Nanobody designs against a Planctomycetota luciferase domain-containing protein

A tryptophan on a helix, surrounded by leucines, glutamates and arginines, marked the site studied on this luciferase domain-containing protein from a Planctomycetota bacterium. The target sequence may represent one domain of the protein. All structures and binding outcomes described here were predicted by computation, and none was measured.

Target sequence: MSLRAEFERRLLAWPGVSLRPSRFGGEVGFWVGEREFAHFHAGNEVDLRLTRAVVRRLRGELRADPRVEISSGGDWVAVRFPRSKSFERALELAWQAYAAHR

Starting nanobody sequence: QVQLQESGGGLVQAGGSLRLSCAASEHPESFYGLGWFRQAPGKEREFVAAINNPGGSTYYADSVKGRFTISRDNAKRTQYLQMSSLKPEDTAVYYCAASYLPSNVRDPEKYDYWGQGTQVTVSS

The predicted pose of the binder on its target:
């Protein structure tokens, strides 16, 4: 099972999460209710809709992580998880996006 | 502002059980990880147990594995540490903690909020 498939499986187990066409990325996105909070980029990379408030709260940790890139708008992050070591960090950040939109 | 408060500590005989509770003042479901640490007099604070919010993955120090169980009830904003088969070396002040991005659940530097602590004393 790929890390991308396992990530999808883990998020779909969260209350209220569904897959629907993305409003931002051209593929499917992860939604909670009527709000998209994540979608895959290419490969093992996920874009997470943290919001500006969450990005500001976590800024030090986000900037310290070389697998994380903050969007120019300051409200999304891209997170790479090419190996299992970075997979849990991607889940931690995805939870922050989910919590912000549920 | 999140505030954590432990309860359930006390004096217990060796071999006994205690259940510690940690209540949060706000939505603890925003944290990814919840943990318990302990500190005995003259010793450094040490990791006891942690639970991740999504999926419920649990982690334990080797010294407590098989005897302690961590759990949570997000609706009540409370996490629990069930302690069984207690030993005198478990005597310590127990602290609950919460983290947005724990990364290393065993590292106290990764926890954002801490409770005041509750004393557990195990007599022989």
């Amino acid at each position: 099972m790929s890390l991308r498939a396992e990530f999808e499986r883990r998020l779909l187990a969260w209350p209220g999460v569904s897959l629907r066409p993305s409003r931002f990325g051209g593929e499917v996105g992860f939604w909670v209710g009527e709000r998209e909070f994540a979608h895959f980029h290419a490969g093992n990379e996920v874009d997470l809709r943290l919001t500006r408030a969450v990005v500001r709260r976590l800024r030090g940790e986000l900037r310290a992580d070389p697998r994380v890139e903050i969007s120019s708008g300051g409200d999304w992050v891209a997170v790479r998880f090419p190996r299992s070591k970075s997979f849990e960090r991607a889940l931690e950040l995805a939870w922050q996006a989910y919590a912000a939109h549920r | 502002q999140v505030q954590l408060q432990e309860s359930g500590g006390g004096l217990v005989q060796a071999g006994g059980s205690l259940r510690l509770s940690c209540a949060a003042s706000e939505h603890p479901e925003s944290f990814y990880g919840l943990g318990w640490f302990r500190q005995a007099p003259g010793k450094e604070r040490e990791f006891v147990a942690a639970i991740n919010n999504p999926g419920g993955s649990t982690y334990y120090a080797d010294s407590v594995k098989g005897r302690f169980t961590i759990s949570r009830d997000n609706a009540k904003r409370t996490q629990y540490l069930q302690m069984s088969s207690l030993k005198p070396e478990d005597t310590a002040v127990y602290y609950c903690a919460a983290s947005y991005l724990p990364s290393n659940v065993r590292d106290p530097e990764k926890y954002d909020y801490w409770g005041q602590g509750t004393q557990v004393t195990v007599s022989s």

Residues were numbered sequentially along each chain, without an antibody numbering scheme. That tryptophan was the target's Trp95, and the nanobody initially met it with Glu29 and Tyr32 of CDR1 and Asn53 and Pro54 of CDR2. The binder's CDR3 residues 100 to 103 lay against the helical surface around target Leu58 and Glu92. All mutations were made in the nanobody. Each design was built from and compared with the reference, meaning the best design up to that point.

Design 1. Mutating proline 54 to isoleucine and aspartate 112 to lysine gave a design that ranked far lower than the starting nanobody. The binder's Pro54 had rested on target Trp14 and Trp95, and its Asp112 had sat near the like-charged target Glu61. A larger hydrophobe and a positive charge were chemically plausible replacements, but no reliable complex was predicted, so contacts could not explain the result. The reference was unchanged.

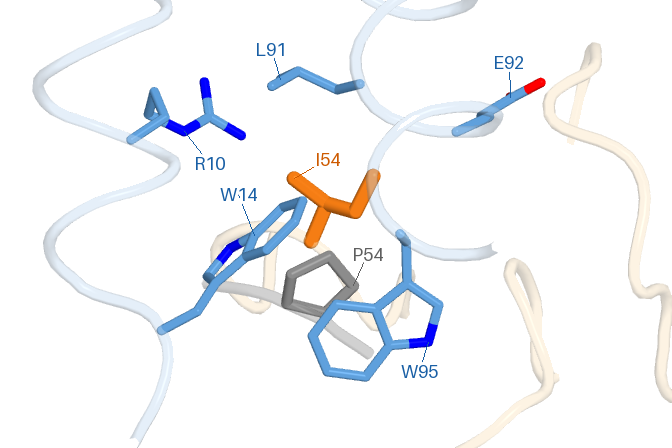
Proline 54 to isoleucine, overlaid on the earlier pose near target Trp14 and Trp95, with the old side chain gray, the new one orange and target residues blue. In every panel, a dashed line is a polar contact in that particular model; the text follows the consensus of the predictions, so the two can differ.

Design 2. With tyrosine 32 to alanine and asparagine 53 to arginine, the design ranked higher and became the reference. The binder's Tyr32 had hydrogen-bonded to target Glu88 and packed against Glu88, Leu91, Glu92 and Trp95, whereas alanine only grazed Trp95 and Gln96. Arginine, whose flat cationic end suits aromatic rings, kept position 53 against target Trp95. The binder's Pro54 gained a backbone hydrogen bond to target Trp14 and contact with Leu91, while its Leu101 reached target Arg89. Removing the bulky tyrosine may have let the loops settle closer, although neither mutation was tested alone.

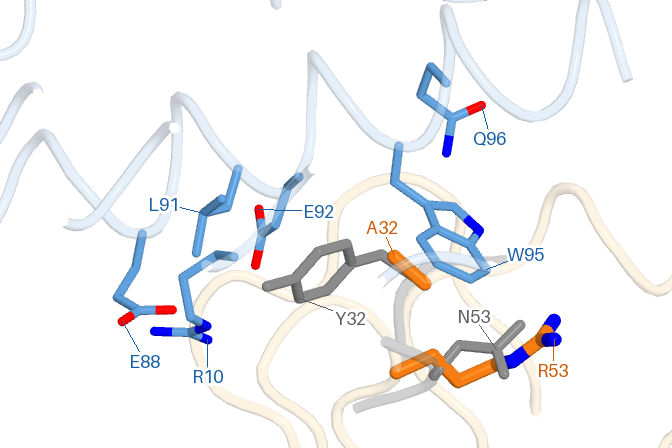
Tyrosine 32 to alanine and asparagine 53 to arginine, with target Glu88, Leu91, Glu92 and Trp95.

Design 3. Proline 54 to isoleucine and aspartate 112 to lysine, applied to the new reference, ranked higher and were carried forward. Isoleucine retained the proline's contacts with target Trp14, Leu91 and Trp95 and added Glu92. Lysine removed the like-charge pairing with target Glu61, though it only brushed that residue and Arg57. The binder's Glu29 lost its backbone hydrogen bond to target Trp95. Since the same pair had ranked far lower in design 1, its benefit evidently depended on Ala32, Arg53 or both in the binder.

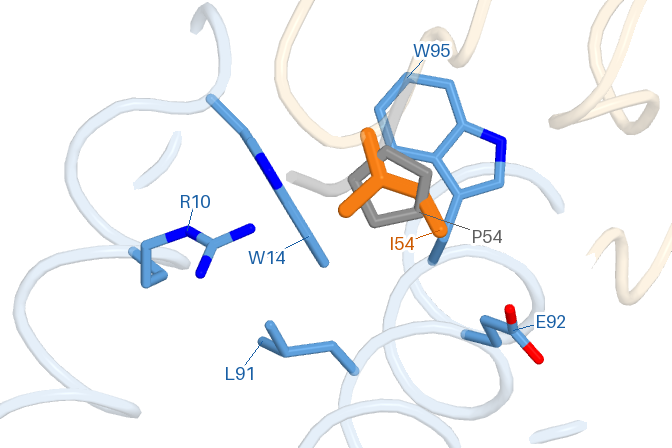
Proline 54 to isoleucine, with target Trp14, Leu91, Glu92 and Trp95.

Design 4. Tyrosine 100 to tryptophan with proline 102 to valine ranked far lower. Tryptophan still lay against target Arg57 and Leu58 and kept the backbone hydrogen bond to Gln96, but no longer packed against it. Valine scarcely reached target Glu92, on which proline had rested. The binder's Leu101 and Ser103 both lost hold of target Arg89, suggesting that the larger ring or the loss of proline's rigidity had shifted CDR3.

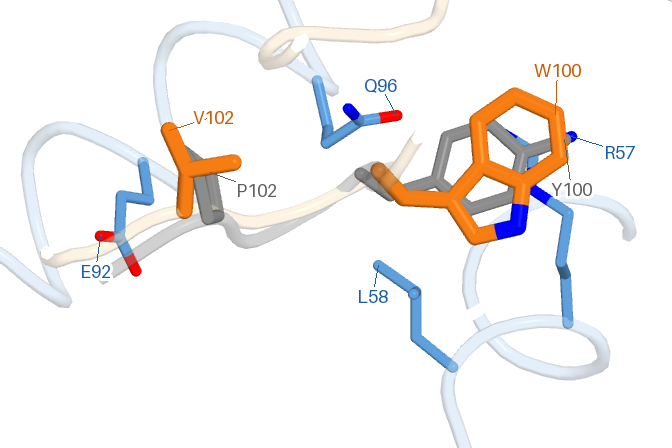
Tyrosine 100 to tryptophan and proline 102 to valine, with target Arg57, Leu58, Glu92 and Gln96.

Design 5. The combination of serine 30 to threonine and aspartate 107 to asparagine ranked lower. Threonine preserved the backbone hydrogen bond to target Gln96 and added packing against Ala99, while position 107 had no lasting contact in either form. These contacts did not account for the decline.

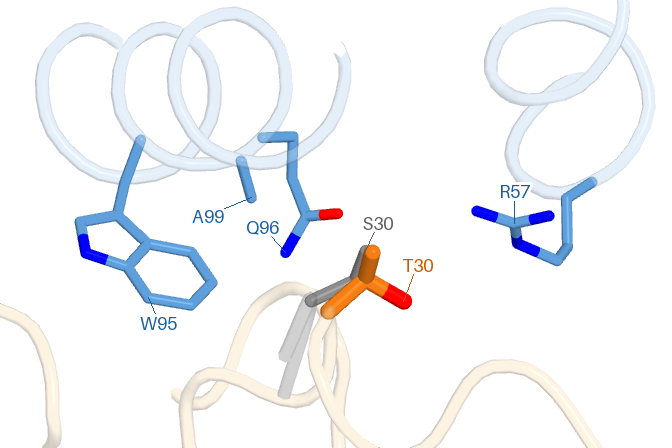
Serine 30 to threonine, with target Trp95, Gln96 and Ala99.

Design 6. Arginine 53 to leucine, leucine 101 to valine and serine 103 to leucine together ranked far lower, and the binder could not be placed with confidence. In the reference, its Arg53 lay on target Trp95, its Leu101 contacted target Glu61, Arg89, Glu92 and Leu93, and its Ser103 hydrogen-bonded to target Arg89. Valine's shorter reach and the loss of the serine hydroxyl were possible causes.

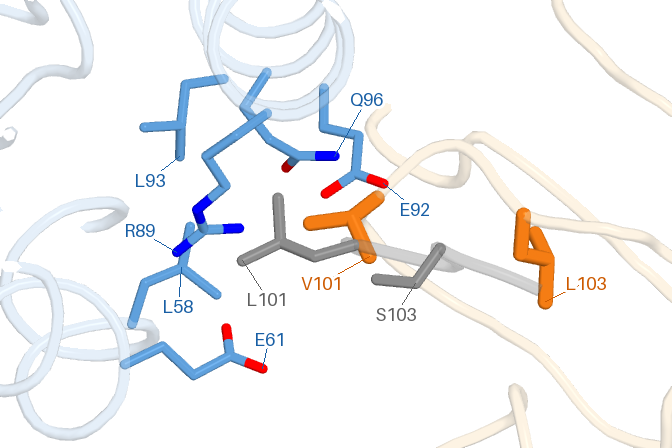
Leucine 101 to valine and serine 103 to leucine, with target Glu61, Arg89, Glu92 and Leu93.

Design 7. A design carrying tyrosine 100 to tryptophan, proline 102 to arginine and serine 103 to histidine ranked far lower. No dependable binding mode emerged. Arginine could in principle have paired with target Glu92, where proline had packed, but enlarging all of these side chains may have crowded a loop that lay close against the target.

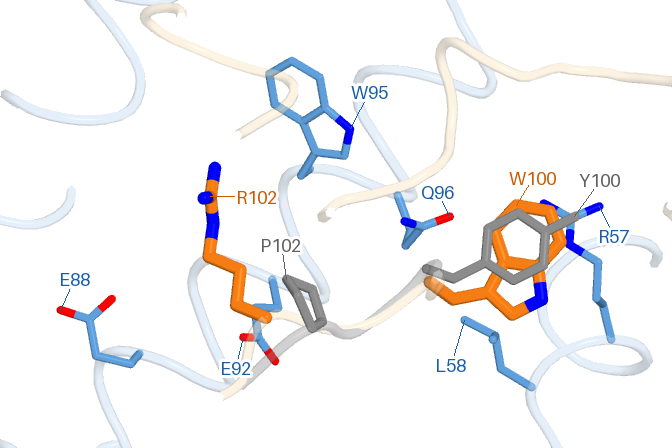
Tyrosine 100 to tryptophan and proline 102 to arginine, overlaid on the earlier pose near target Arg57, Leu58, Glu92 and Gln96.

Design 8. When serine 30 to threonine was paired with glycine 55 to asparagine, the design ranked far lower and its placement was uncertain. The binder's Ser30 had bonded to target Gln96 through its backbone, and its Gly55 had made no persistent contact, so the earlier contacts offered little explanation.

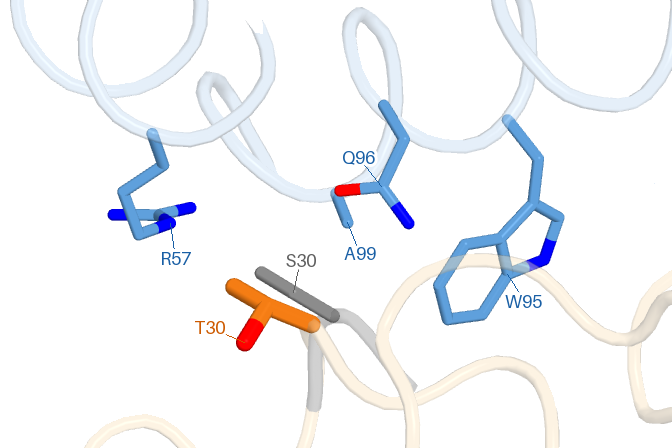
Serine 30 to threonine, with target Arg57, Gln96 and Ala99.

Design 9. Serine 30 to threonine with glutamate 109 to lysine ranked far lower. The backbone hydrogen bond from position 30 to target Gln96 survived, and position 109 had no stable contact with either charge. The contacts again gave no reason, but threonine 30 was now common to three lower-ranking designs.

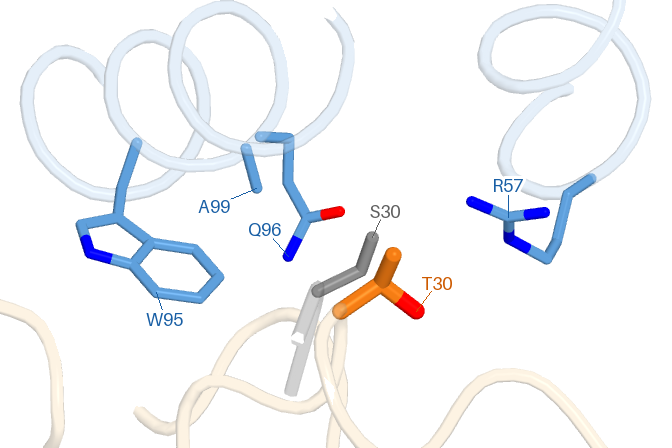
Serine 30 to threonine, beside target Trp95, Gln96 and Ala99.

Design 10. Serine 30 to alanine, glycine 55 to asparagine and glutamate 109 to lysine produced a design that ranked higher and became the reference. Alanine kept the backbone hydrogen bond to target Gln96, asparagine lightly touched target Arg10, and lysine made no regular contact. These small differences did not explain the gain. However, the mutations at 55 and 109 had each ranked far lower alongside threonine 30, which suggested that position 30 preferred a small, unbranched side chain.

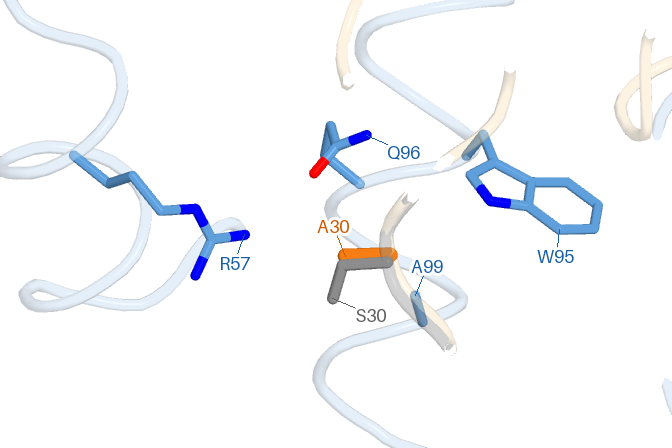
Serine 30 to alanine, with target Trp95, Gln96 and Ala99.

Design 11. Mutating tyrosine 100 to phenylalanine, leucine 101 to isoleucine and serine 103 to phenylalanine left the design ranked far lower, without a credible predicted complex. The first two mutations were conservative, though isoleucine branches nearer the backbone than leucine. The third put a large ring in place of the hydrogen-bonding partner of target Arg89. Their separate effects could not be resolved.

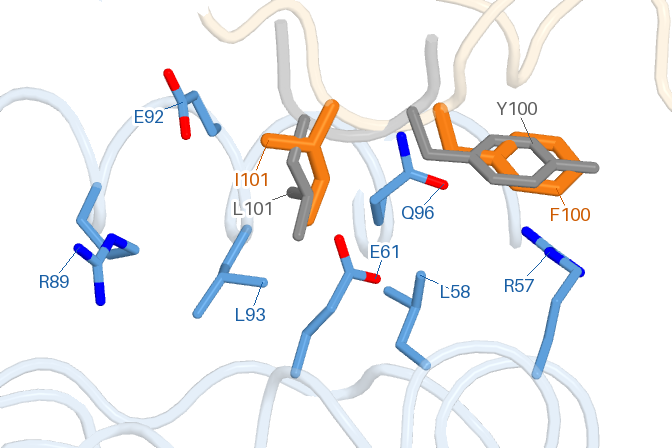
Leucine 101 to isoleucine and tyrosine 100 to phenylalanine, with target Arg57, Leu58, Glu92 and Leu93.

Design 12. Arginine 53 to asparagine with asparagine 55 to aspartate ranked lower. Restoring asparagine at 53 removed a positive charge near target Arg102 but left only glancing contact with Trp95 and Arg102. Aspartate lost the light touch on target Arg10 despite its complementary charge. Packing against the tryptophan may have mattered more than avoiding the repulsion.

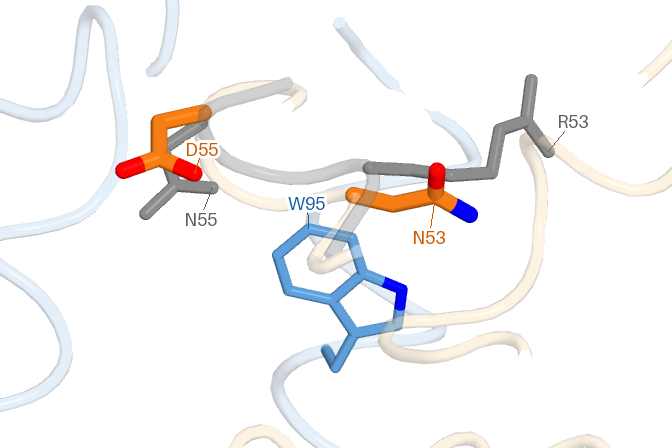
Arginine 53 to asparagine and asparagine 55 to aspartate near target Trp95, with the earlier binder overlaid on the new pose.

Design 13. With tyrosine 100 to glutamate, leucine 101 to arginine and proline 102 to asparagine, the design ranked far lower. The prediction did not settle on a trustworthy arrangement. Although target Arg57, Glu61 and Glu92 offered opposite charges, the original residues had packed against them and against Leu58 and Leu93. Polar replacements probably suited this partly hydrophobic surface poorly.

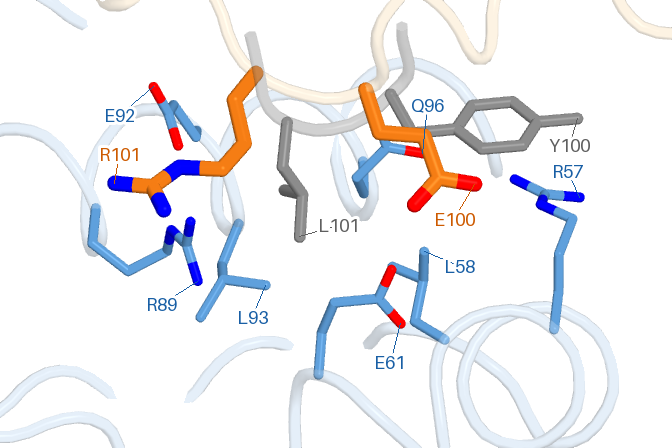
Leucine 101 to arginine and tyrosine 100 to glutamate, overlaid on the earlier pose near target Arg57, Leu58, Glu61 and Leu93.

Design 14. Arginine 53 to tyrosine, isoleucine 54 to phenylalanine and leucine 101 to phenylalanine ranked far lower as a set. Tyrosine made only marginal contact with target Trp95, and Phe54 lost both packing and the backbone hydrogen bond to target Trp14. The binder's Phe101 added target Leu58 and its His27 reached target Arg57, but its Glu29 lost a salt bridge to target Arg102 and its Ser103 lost the bond to target Arg89. The larger rings seemed to gain packing at the expense of precisely placed polar contacts.

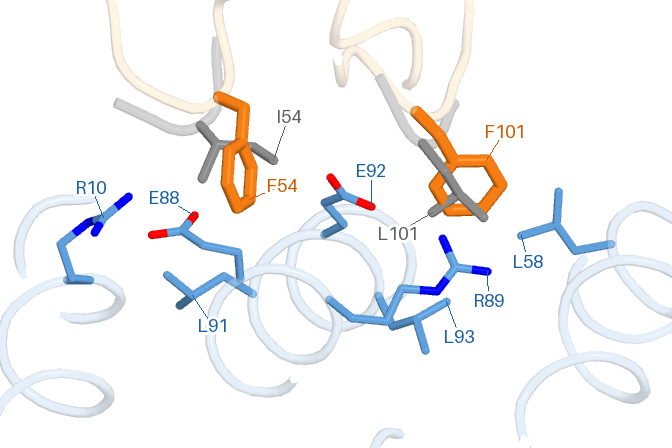
Leucine 101 to phenylalanine and isoleucine 54 to phenylalanine, with target Leu58, Arg89, Leu91 and Leu93.

Design 15. The design combining arginine 53 to serine, asparagine 55 to lysine and serine 103 to isoleucine ranked far lower. Serine still lay against target Trp95, and lysine only skimmed target Arg10 and Glu88. Isoleucine lost the hydrogen bonds to target Arg89 and Glu92. The binder's Ile54 also left target Trp14, and its Glu29 lost the salt bridge to target Arg102, suggesting that all three loops had loosened.

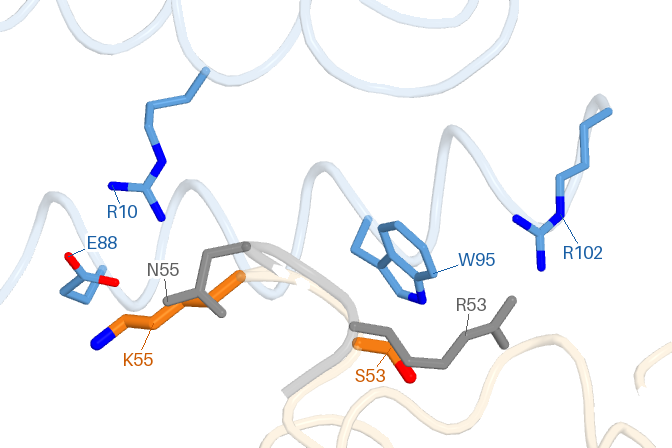
Arginine 53 to serine and asparagine 55 to lysine, with target Arg10, Glu88, Trp95 and Arg102.

Design 16. Arginine 53 to leucine with tyrosine 100 to arginine ranked far lower, and no convincing complex was obtained. The mutations removed the arginine resting on target Trp95 and replaced the ring lying on target Arg57 and Leu58 with a positive charge. Repulsion from Arg57 may have contributed.

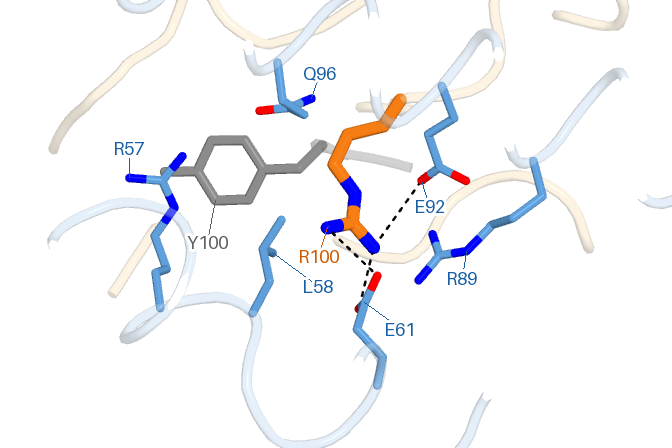
Tyrosine 100 to arginine, with target Arg57, Leu58 and Gln96.

Design 10 was the best overall. It ranked far higher than the starting nanobody, had a confidently predicted interface, and carried Ala30, Ala32, Arg53, Ile54, Asn55, Lys109 and Lys112. In its model, the binder's Ala32 packed against target Trp95 and its Lys112 formed a salt bridge with target Glu61.

Final nanobody sequence: QVQLQESGGGLVQAGGSLRLSCAASEHPEAFAGLGWFRQAPGKEREFVAAINRINGSTYYADSVKGRFTISRDNAKRTQYLQMSSLKPEDTAVYYCAASYLPSNVRDPKKYKYWGQGTQVTVSS

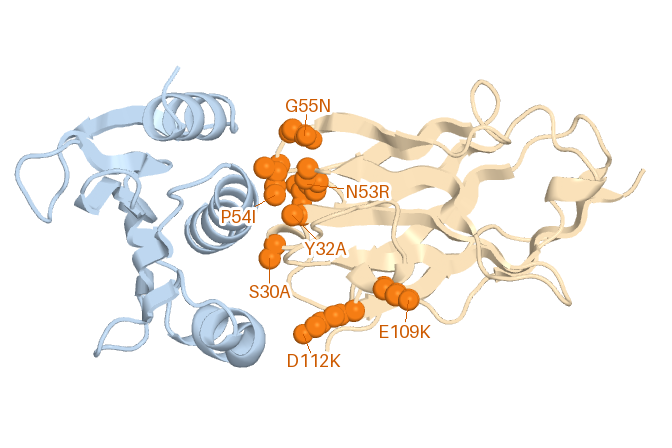
The whole final complex, with the target pale blue, the binder pale orange and side chains that differ from the start as orange spheres.

For this target, the predictions favored surrounding Trp95 with a small residue at binder position 32, arginine at 53 and a branched aliphatic side chain at 54 that also reached target Trp14 and Leu91. In CDR3 they favored keeping Tyr100 against target Arg57 and Leu58, Leu101 against target Leu93 and its charged neighbours, Pro102 against target Glu92, and the small, polar Ser103 bonded to target Arg89. Opposite charges completed the modelled interface, with binder Glu29 facing target Arg102 and binder Lys112 facing target Glu61. Alanine suited position 30, whose backbone bonded to target Gln96.

The predictions disfavored threonine at 30, replacement of Arg53, and every tested alteration of binder residues 100 to 103, whether bulkier, charged or conservative. Because mutations were always made in groups, these preferences applied most securely to the combinations tested.